# Substitutions in a nanobody designed against the immunity protein CdiI

Target, the ribonuclease toxin immunity protein CdiI from Roseateles chitosanitabidus: MQIFPNVDSRVDEDWIVKEFFNYISEEDFVGCLSSIVNRDGCVLDEEYCLFPDLSPDGDFVGVKVGTFGNERIYSEAEFLVFLRAACGRYSEKHPEATVVISGLLSSMPWDASPGGLRSSCEF

Starting nanobody (VHH): QVQLVESGGGLVQSGDSLRLSCTASGRISSLNKMGWYRQAPGKRRELVADIFSVGYIRYADSVKGRFTISRDNTKDTVYLQMNSLKPEDTAVYYCNAKRYARREEYWGKGTQVTVSS

This is the structural model for those sequences.
Amino acid sequence: MQIFPNVDSRVDEDWIVKEFFNYISEEDFVGCLSSIVNRDGCVLDEEYCLFPDLSPDGDFVGVKVGTFGNERIYSEAEFLVFLRAACGRYSEKHPEATVVISGLLSSMPWDASPGGLRSSCEF
Amino acid sequence: QVQLVESGGGLVQSGDSLRLSCTASGRISSLNKMGWYRQAPGKRRELVADIFSVGYIRYADSVKGRFTISRDNTKDTVYLQMNSLKPEDTAVYYCNAKRYARREEYWGKGTQVTVSS
Repeated sequence: MQIFPNVDSRVDEDWIVKEFFNYISEEDFVGCLSSIVNRDGCVLDEEYCLFPDLSPDGDFVGVKVGTFGNERIYSEAEFLVFLRAACGRYSEKHPEATVVISGLLSSMPWDASPGGLRSSCEF
Repeated sequence: QVQLVESGGGLVQSGDSLRLSCTASGRISSLNKMGWYRQAPGKRRELVADIFSVGYIRYADSVKGRFTISRDNTKDTVYLQMNSLKPEDTAVYYCNAKRYARREEYWGKGTQVTVSS
């Protein structure tokens, strides 16, 4: 079962980042998360999450997210909202991973900036 | 480039134990995940166990309680302790490693495990 259900690319403006997290939740969430929180990014067959530091084309600001040939650049604040939501939803479905995920989020070097009013990792 | 070399396979009887080793040519602490897959003749390659750099471990349901994965970063080696082996564990066992930052995946050449009844 997907952590962001009912994603419709025709009407959901955030479908790319939601599909990215849906994909890694079926493949290797903890591995990708560990790489993302360290700002190393995560690159799979059809999906990626890139930071300017690792890209040879590091002329963008924020976080570049792609799935199946579609991509969008999110601000770090926007991306963090979805990252925290994905972690909360994944932990609900995989309680055995809660401790490692919480540890990764607490150690994030770039998580110091406050999010918007509605940011949350919900269980 | 990371090379992975497996060892420890062999022919054993049902109920026996084996320990597989996988040694990397580079530092395993720089990899997000290492693990073991297996493939029996005519079947798809399947995950057996993996271990993440952050210490998180996963097992296939068919091996839980019997197999234990561990790692030694000082020797750049991952181990699979296989206890209570069954004939259905017969397969070629492959070491696998991933680094997600650059879509890097590495495979060993495999080591045969044969469990007779």

The target site comprised a helical stretch from V30 to S35, another including E96, A97 and V100, a strand from C42 to L44, and loop residues D28, D40 and G41. Residues are numbered sequentially along each chain, without an antibody numbering scheme. All structures and effects on binding reported here were predicted by computer, not measured in a laboratory.

In the starting model, the binder's CDR1 supplied a hydrogen bond from N32 to target S34 and a salt bridge from K33 to target D28. CDR2 lay against the helices, while CDR3 reached both the first helical stretch and the strand.

## 1. Position 100, Y to L

Substituting Y to L at binder position 100, in CDR3, gave a variant that scored far below the starting design. Y100 had hydrogen-bonded to target D28, rested against D28, G31, C32, C42 and L44, and formed a backbone-to-backbone hydrogen bond with V43. The leucine variant could not be placed reliably. Leucine is hydrophobic but probably lacked the reach and flat face needed here.

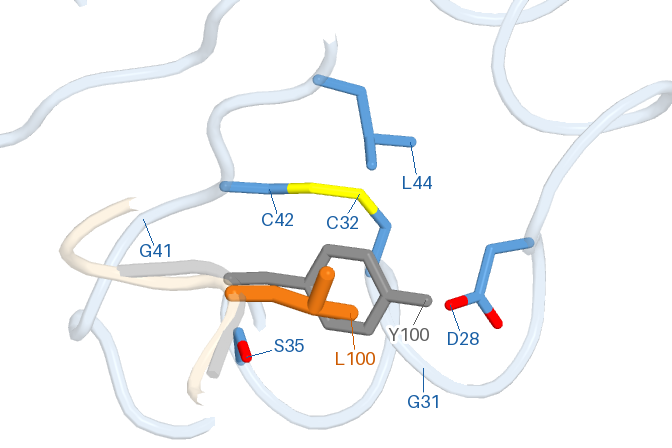
Y to L at position 100 near target D28, G31, C32, C42 and L44, with the old side chain gray, the new one orange and target residues blue. Each close-up shows one of several predicted models, with close polar atoms joined by dashes; the text follows the consensus of the predictions, so the two can differ.

## 2. Position 52, F to W

The variant with F to W at binder position 52, in CDR2, also scored far below the starting design. F52 had lain against target D28, V30 and G31, whereas tryptophan yielded no dependable binding arrangement. Its fused rings may have been too broad for this spot.

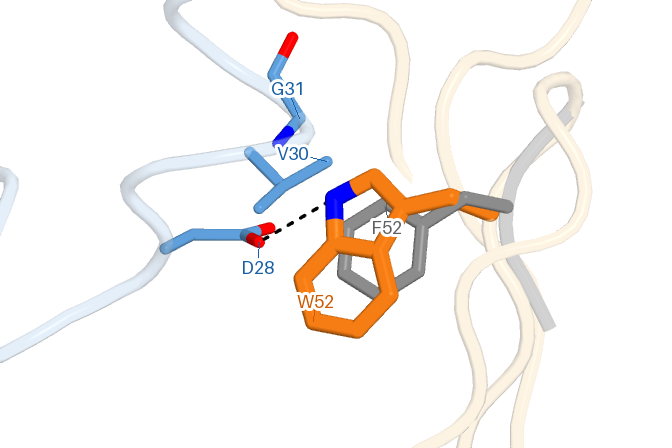
F to W at position 52 beside target D28, V30 and G31.

## 3. Position 56, Y to G

Y to G at binder position 56, in CDR2, scored below the starting design. The tyrosine had covered target V30, A97 and V100, a nonpolar patch spanning both helices. Glycine has no side chain to bury there, which plausibly explains why the model could not settle on a placement.

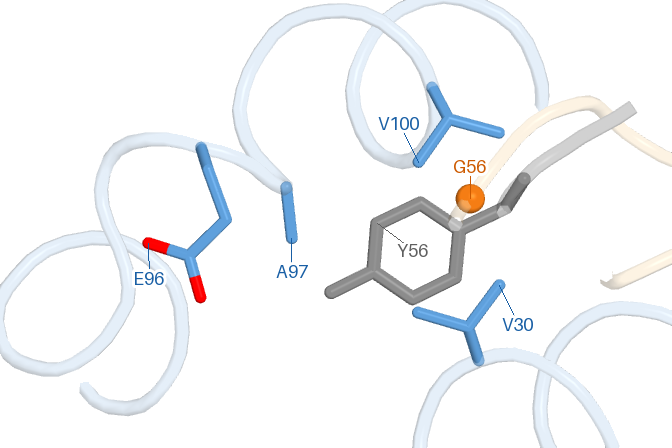
Y to G at position 56 with target V30, E96, A97 and V100.

## 4. Position 31, L to F

With L to F at binder position 31, in CDR1, the variant scored above the starting design and became the best design so far. Neither residue touched the target consistently, so the contacts did not explain the gain. F31 was carried forward.

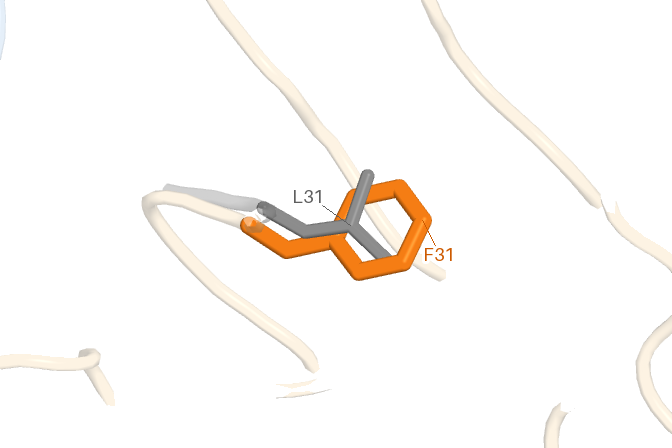
L to F at position 31, with no target residue near enough to be drawn.

## 5. Position 100, Y to I

The substitution Y to I at binder position 100 scored far below the best design so far. In place of the tyrosine's contacts with target D28, the helix and the strand, there was no trustworthy model of the complex. Like leucine, isoleucine offers neither a ring nor a hydroxyl, suggesting that hydrophobicity alone was insufficient.

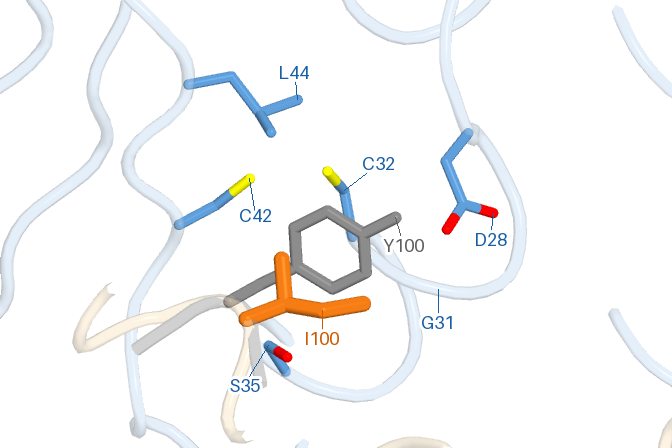
Y to I at position 100 among target D28, G31, C32, C42 and L44.

## 6. Position 52, F to Q

Changing F to Q at binder position 52 left the variant far below the best design so far. The ring had covered target D28, V30 and G31, and with glutamine the binder's placement became uncertain. A flexible polar amide was probably a poor cover for the valine and glycine.

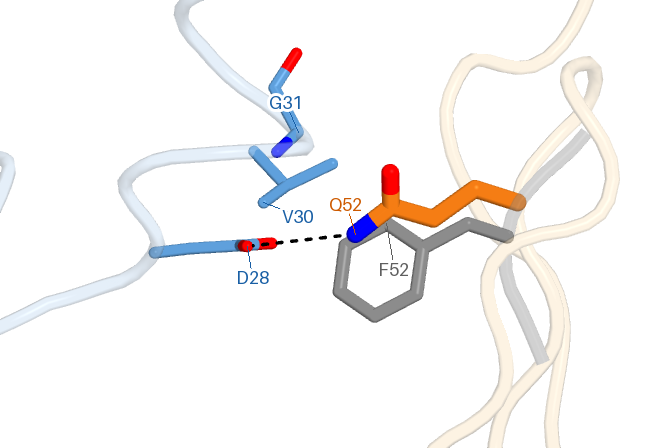
F to Q at position 52 next to target D28, V30 and G31.

## 7. Position 56, Y to K

Y to K at binder position 56 scored far below the best design so far. In that design, Y56 touched target V30, E96, A97 and V100. The lysine instead hydrogen-bonded to the backbone of target E26 and E27, and the binder shifted.

Binder K33 and R58 gained salt bridges to target E27, but K33 lost target D28 and binder N32 lost target S34. The new charge pairs apparently did not compensate for giving up the original contacts.

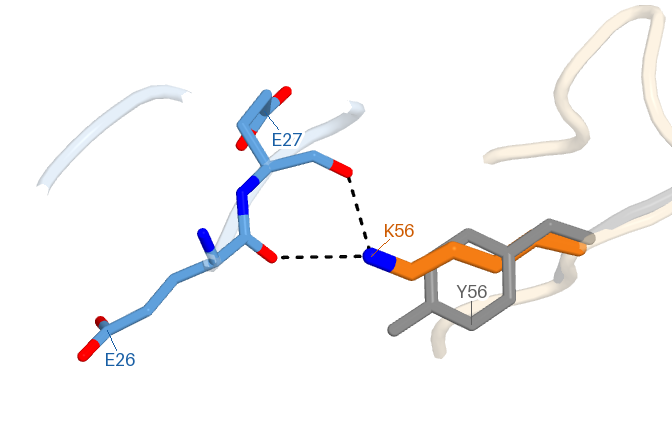
Y to K at position 56 with target E26 and E27, the old binder laid onto the new pose.

## 8. Position 52, F to N

A variant carrying F to N at binder position 52 scored far below the best design so far. Asparagine touched and hydrogen-bonded to target D28 but gave up the ring's contacts with V30 and G31. Binder V54 gained contact with target V30, while the CDR1 hydrogen bond to target S34 and salt bridge to target D28 disappeared. A polar bond thus seemed unable to replace the ring.

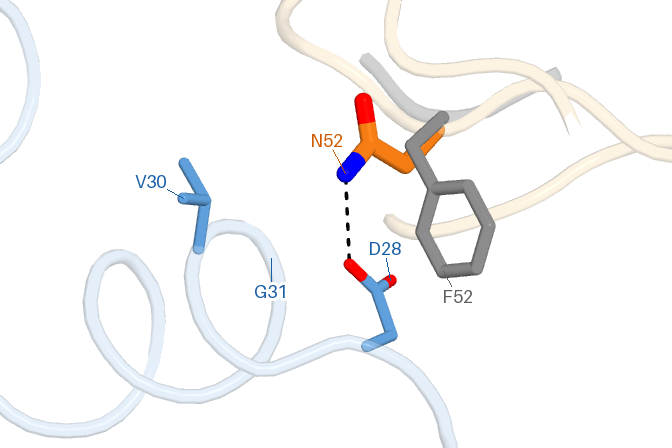
F to N at position 52 with target D28, V30 and G31, the old binder laid onto the new pose.

## 9. Position 100, Y to R

For Y to R at binder position 100, the result was far below the best design so far, and no reliable complex emerged. Arginine could in principle pair with target D28, as the tyrosine's hydrogen bond had. However, the tyrosine's other neighbours, target G31, C32, C42 and L44, were largely nonpolar and probably ill suited to a charge.

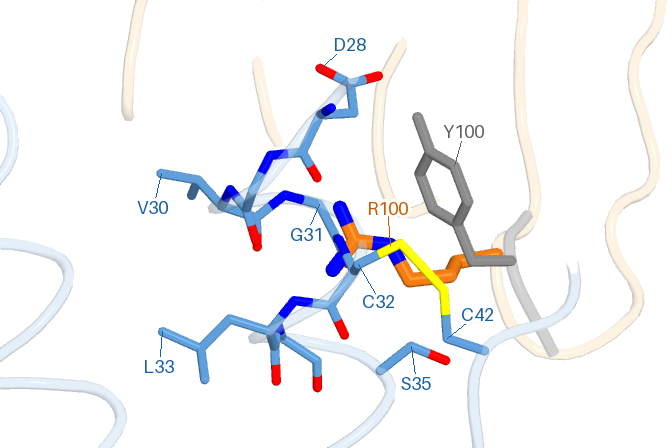
Y to R at position 100 with target D28 through S35 and C42, the variant laid onto the earlier design's pose.

## 10. Position 103, R to A

R to A at binder position 103, in CDR3, scored about level with the best design so far and was not retained. Arginine had touched target V43 and L44 and formed a salt bridge with D45, while alanine kept only the V43 contact. The salt bridge therefore appeared dispensable, as ion pairs competing with water often are.

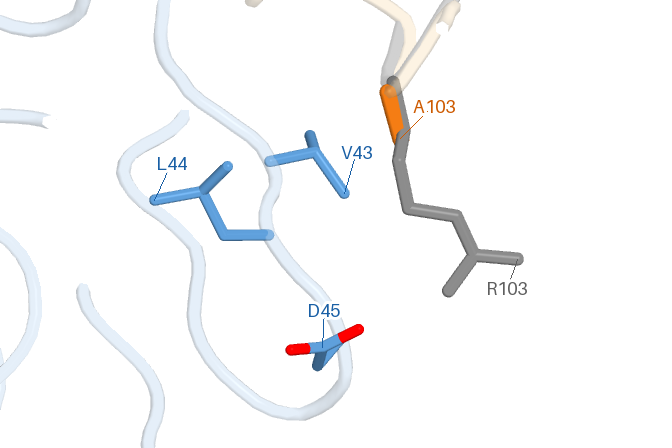
R to A at position 103 alongside target V43, L44 and D45.

## 11. Position 103, R to G

The substitution R to G at binder position 103 scored above the best design so far and was carried forward with F31. Glycine only grazed target V43, losing the arginine's contacts with L44 and D45. Binder R58 exchanged its salt bridge to target D28 for a hydrogen bond to the E27 backbone, and binder K33 no longer rested against D28.

These contacts did not account for the gain. Because alanine had made little difference, glycine's backbone freedom may have helped CDR3 settle.

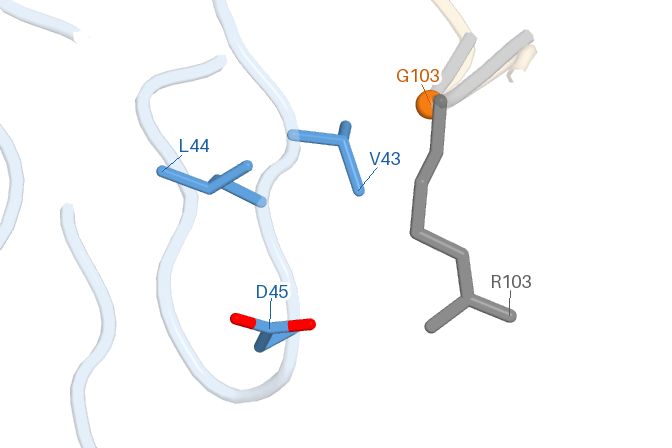
R to G at position 103 alongside target V43, L44 and D45.

## 12. Position 57, I to A

With I to A at binder position 57, in CDR2, the variant scored far below the best design so far. Neither side chain had a persistent target contact, but both neighbours were affected: binder Y56 lost target E96, and binder R58 lost its bond to the target E27 backbone. I57 may have supported the shape of CDR2 from within the nanobody.

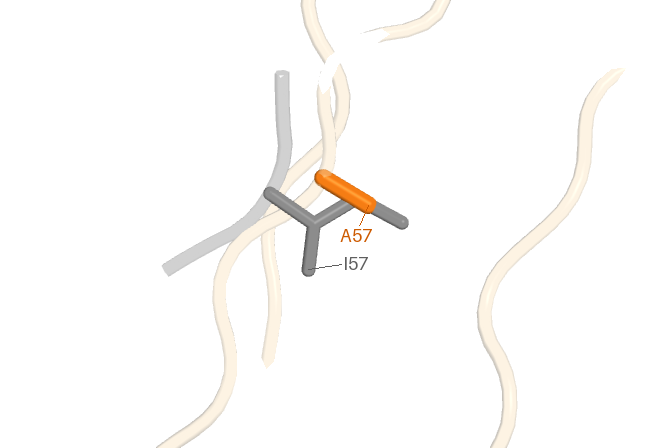
I to A at position 57, with no target residue within drawing range.

## 13. Position 52, F to Y

F to Y at binder position 52 scored above the best design so far and was kept along with F31 and G103. The phenylalanine had by then been touching only target V30 and G31. Tyrosine preserved those contacts and also touched and hydrogen-bonded to D28.

Binder K33 again rested against target D28, although binder Y56, R58 and K98 lost contacts with target E96, E27 and D28, respectively. The likely advantage was a polar bond added without sacrificing the ring, a combination asparagine could not offer.

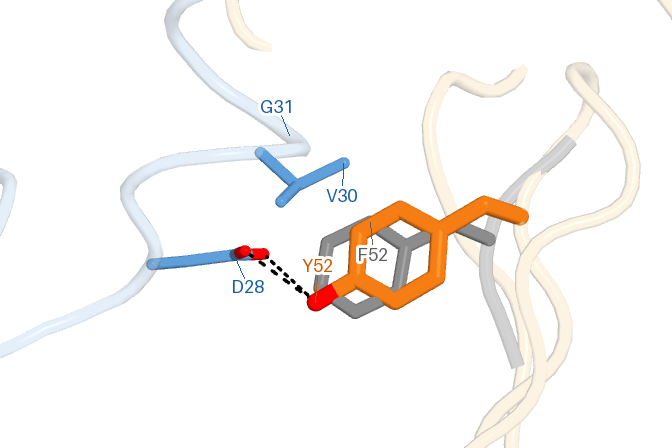
F to Y at position 52 against target D28, V30 and G31.

## 14. Position 100, Y to H

The variant with Y to H at binder position 100 scored far below the best design so far, and its position on the target was unresolved. Histidine is aromatic and can form hydrogen bonds, but it is shorter and more polar than tyrosine. It probably could not both reach target D28 and fill the space between G31, C32, C42 and L44.

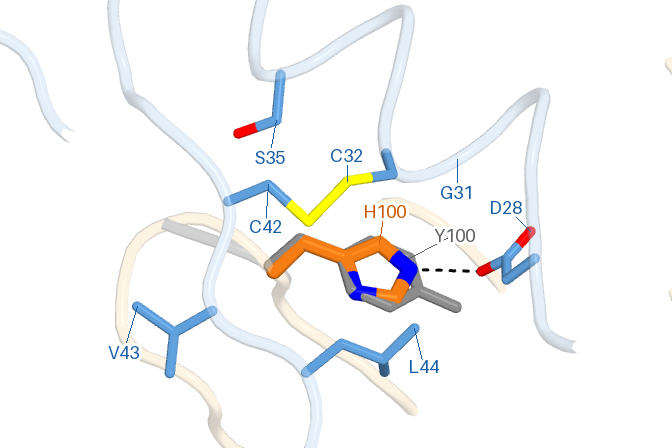
Y to H at position 100 among target D28, G31, C32, C42, V43 and L44.

## 15. Position 102, R to I

Substituting R to I at binder position 102, in CDR3, produced a variant that scored below the best design so far. Both residues made only marginal contact with target V43, leaving the decline unexplained by the interface. Arginine may have been better suited to a position facing water.

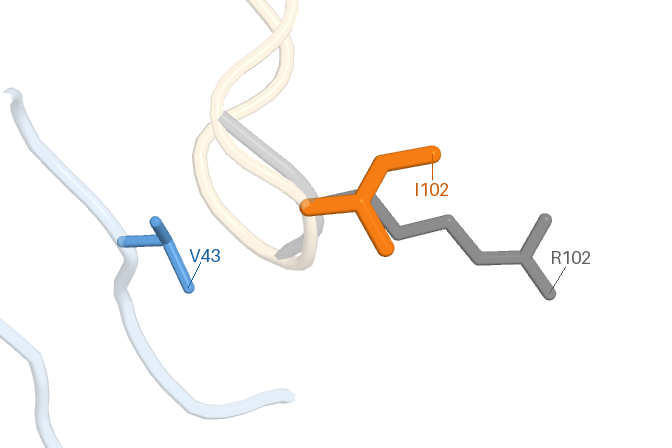
R to I at position 102 near target V43.

## 16. Position 52, Y to T

Y to T at binder position 52 scored far below the best design so far. Threonine retained contact with target V30 but lost G31 and D28, including the hydrogen bond. Binder R58 regained its bond to the target E27 backbone. Despite its hydroxyl, threonine was apparently too short to span the tyrosine's footprint.

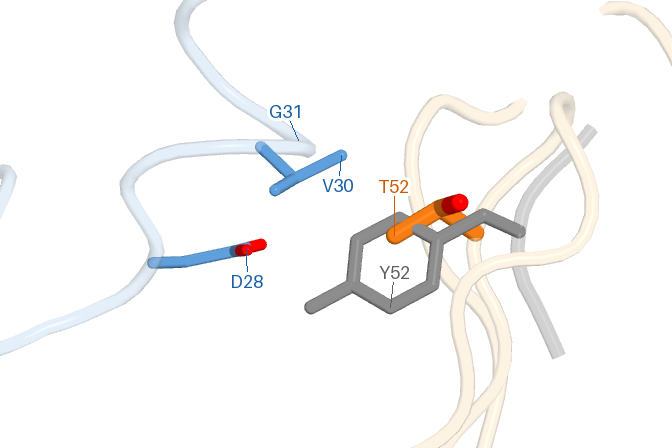
Y to T at position 52 with target D28, V30 and G31.

## 17. Position 100, Y to M

Exchanging Y to M at binder position 100 placed the variant far below the best design so far. Methionine kept the backbone bond with target V43 and still touched D28 and G31. It lost the hydrogen bond to D28 and the contacts with C32, C42 and L44. Backbone pairing therefore seemed insufficient without the tyrosine side chain.

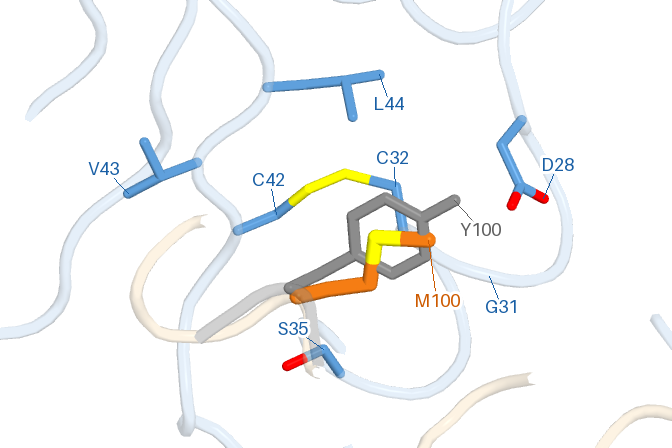
Y to M at position 100 among target D28, G31, C32, C42, V43 and L44.

## 18. Position 52, Y to G

With Y to G at binder position 52, the design scored far below the best design so far. The tyrosine's contacts with target D28, V30 and G31 vanished, and nothing lasting replaced them. Binder N32 also lost its hydrogen bond to target S34, suggesting that the ring had helped seat the binder on this helix.

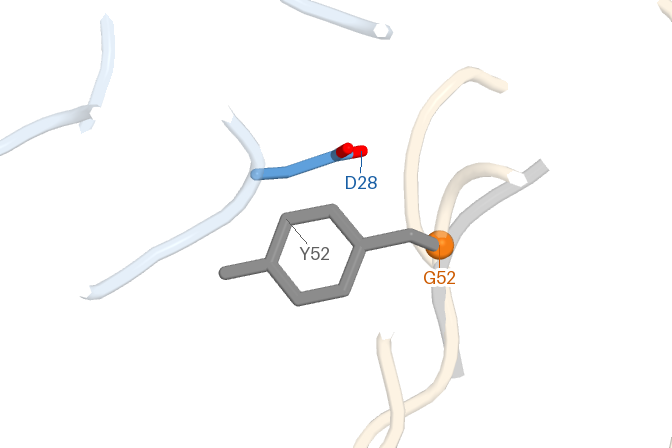
Y to G at position 52 with target D28, the old binder laid onto the new pose.

## 19. Position 56, Y to Q

The substitution Y to Q at binder position 56 scored far below the best design so far. Tyrosine had covered target V30, A97 and V100. Glutamine instead touched target L50 and hydrogen-bonded to the F51 backbone, with the binder docked differently. Together with the glycine and lysine variants, this implied that covering the nonpolar patch helped hold the binder in place.

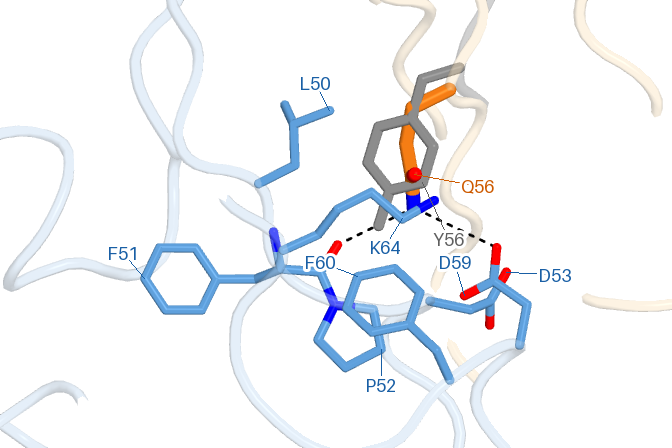
Y to Q at position 56 with target L50, F51, P52 and D53, the old binder laid onto the new pose.

## Final design and what the predictions favored

The best design overall was variant 13, combining L to F at position 31, F to Y at position 52 and R to G at position 103. It scored far above the starting design, and its interface was predicted with confidence.

Final sequence: QVQLVESGGGLVQSGDSLRLSCTASGRISSFNKMGWYRQAPGKRRELVADIYSVGYIRYADSVKGRFTISRDNTKDTVYLQMNSLKPEDTAVYYCNAKRYARGEEYWGKGTQVTVSS

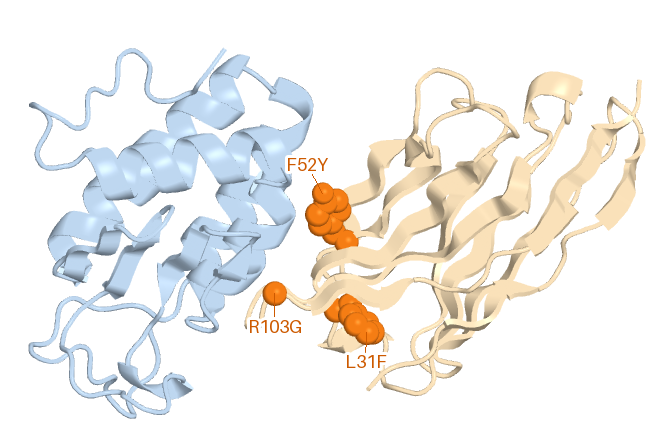
The final complex, with the target pale blue, the binder pale orange and the side chains that differ from the start as orange spheres.

The predictions favored an interface carried by binder tyrosines. Y100 lay between the target's helix and strand, hydrogen-bonding to D28 and pairing its backbone with V43, and none of L, I, R, H or M could stand in for it. Position 52 needed a six-membered ring over target V30 and G31, preferably with a hydroxyl for D28. Y56 covered target V30, A97 and V100, and outperformed G, K and Q.

Around this core, binder K33 formed a salt bridge with target D28, binder N32 bonded to target S34, and binder A101 touched target D40, though none was varied. At the margins and away from the interface, the models favored binder F31, I57, R102 and G103, and a salt bridge to target D45 appeared unnecessary.

The predictions argued against trimming I57, enlarging position 52 to tryptophan, or trading any of the interface rings for a small, aliphatic or charged residue, or for a polar one chosen only to make a hydrogen bond.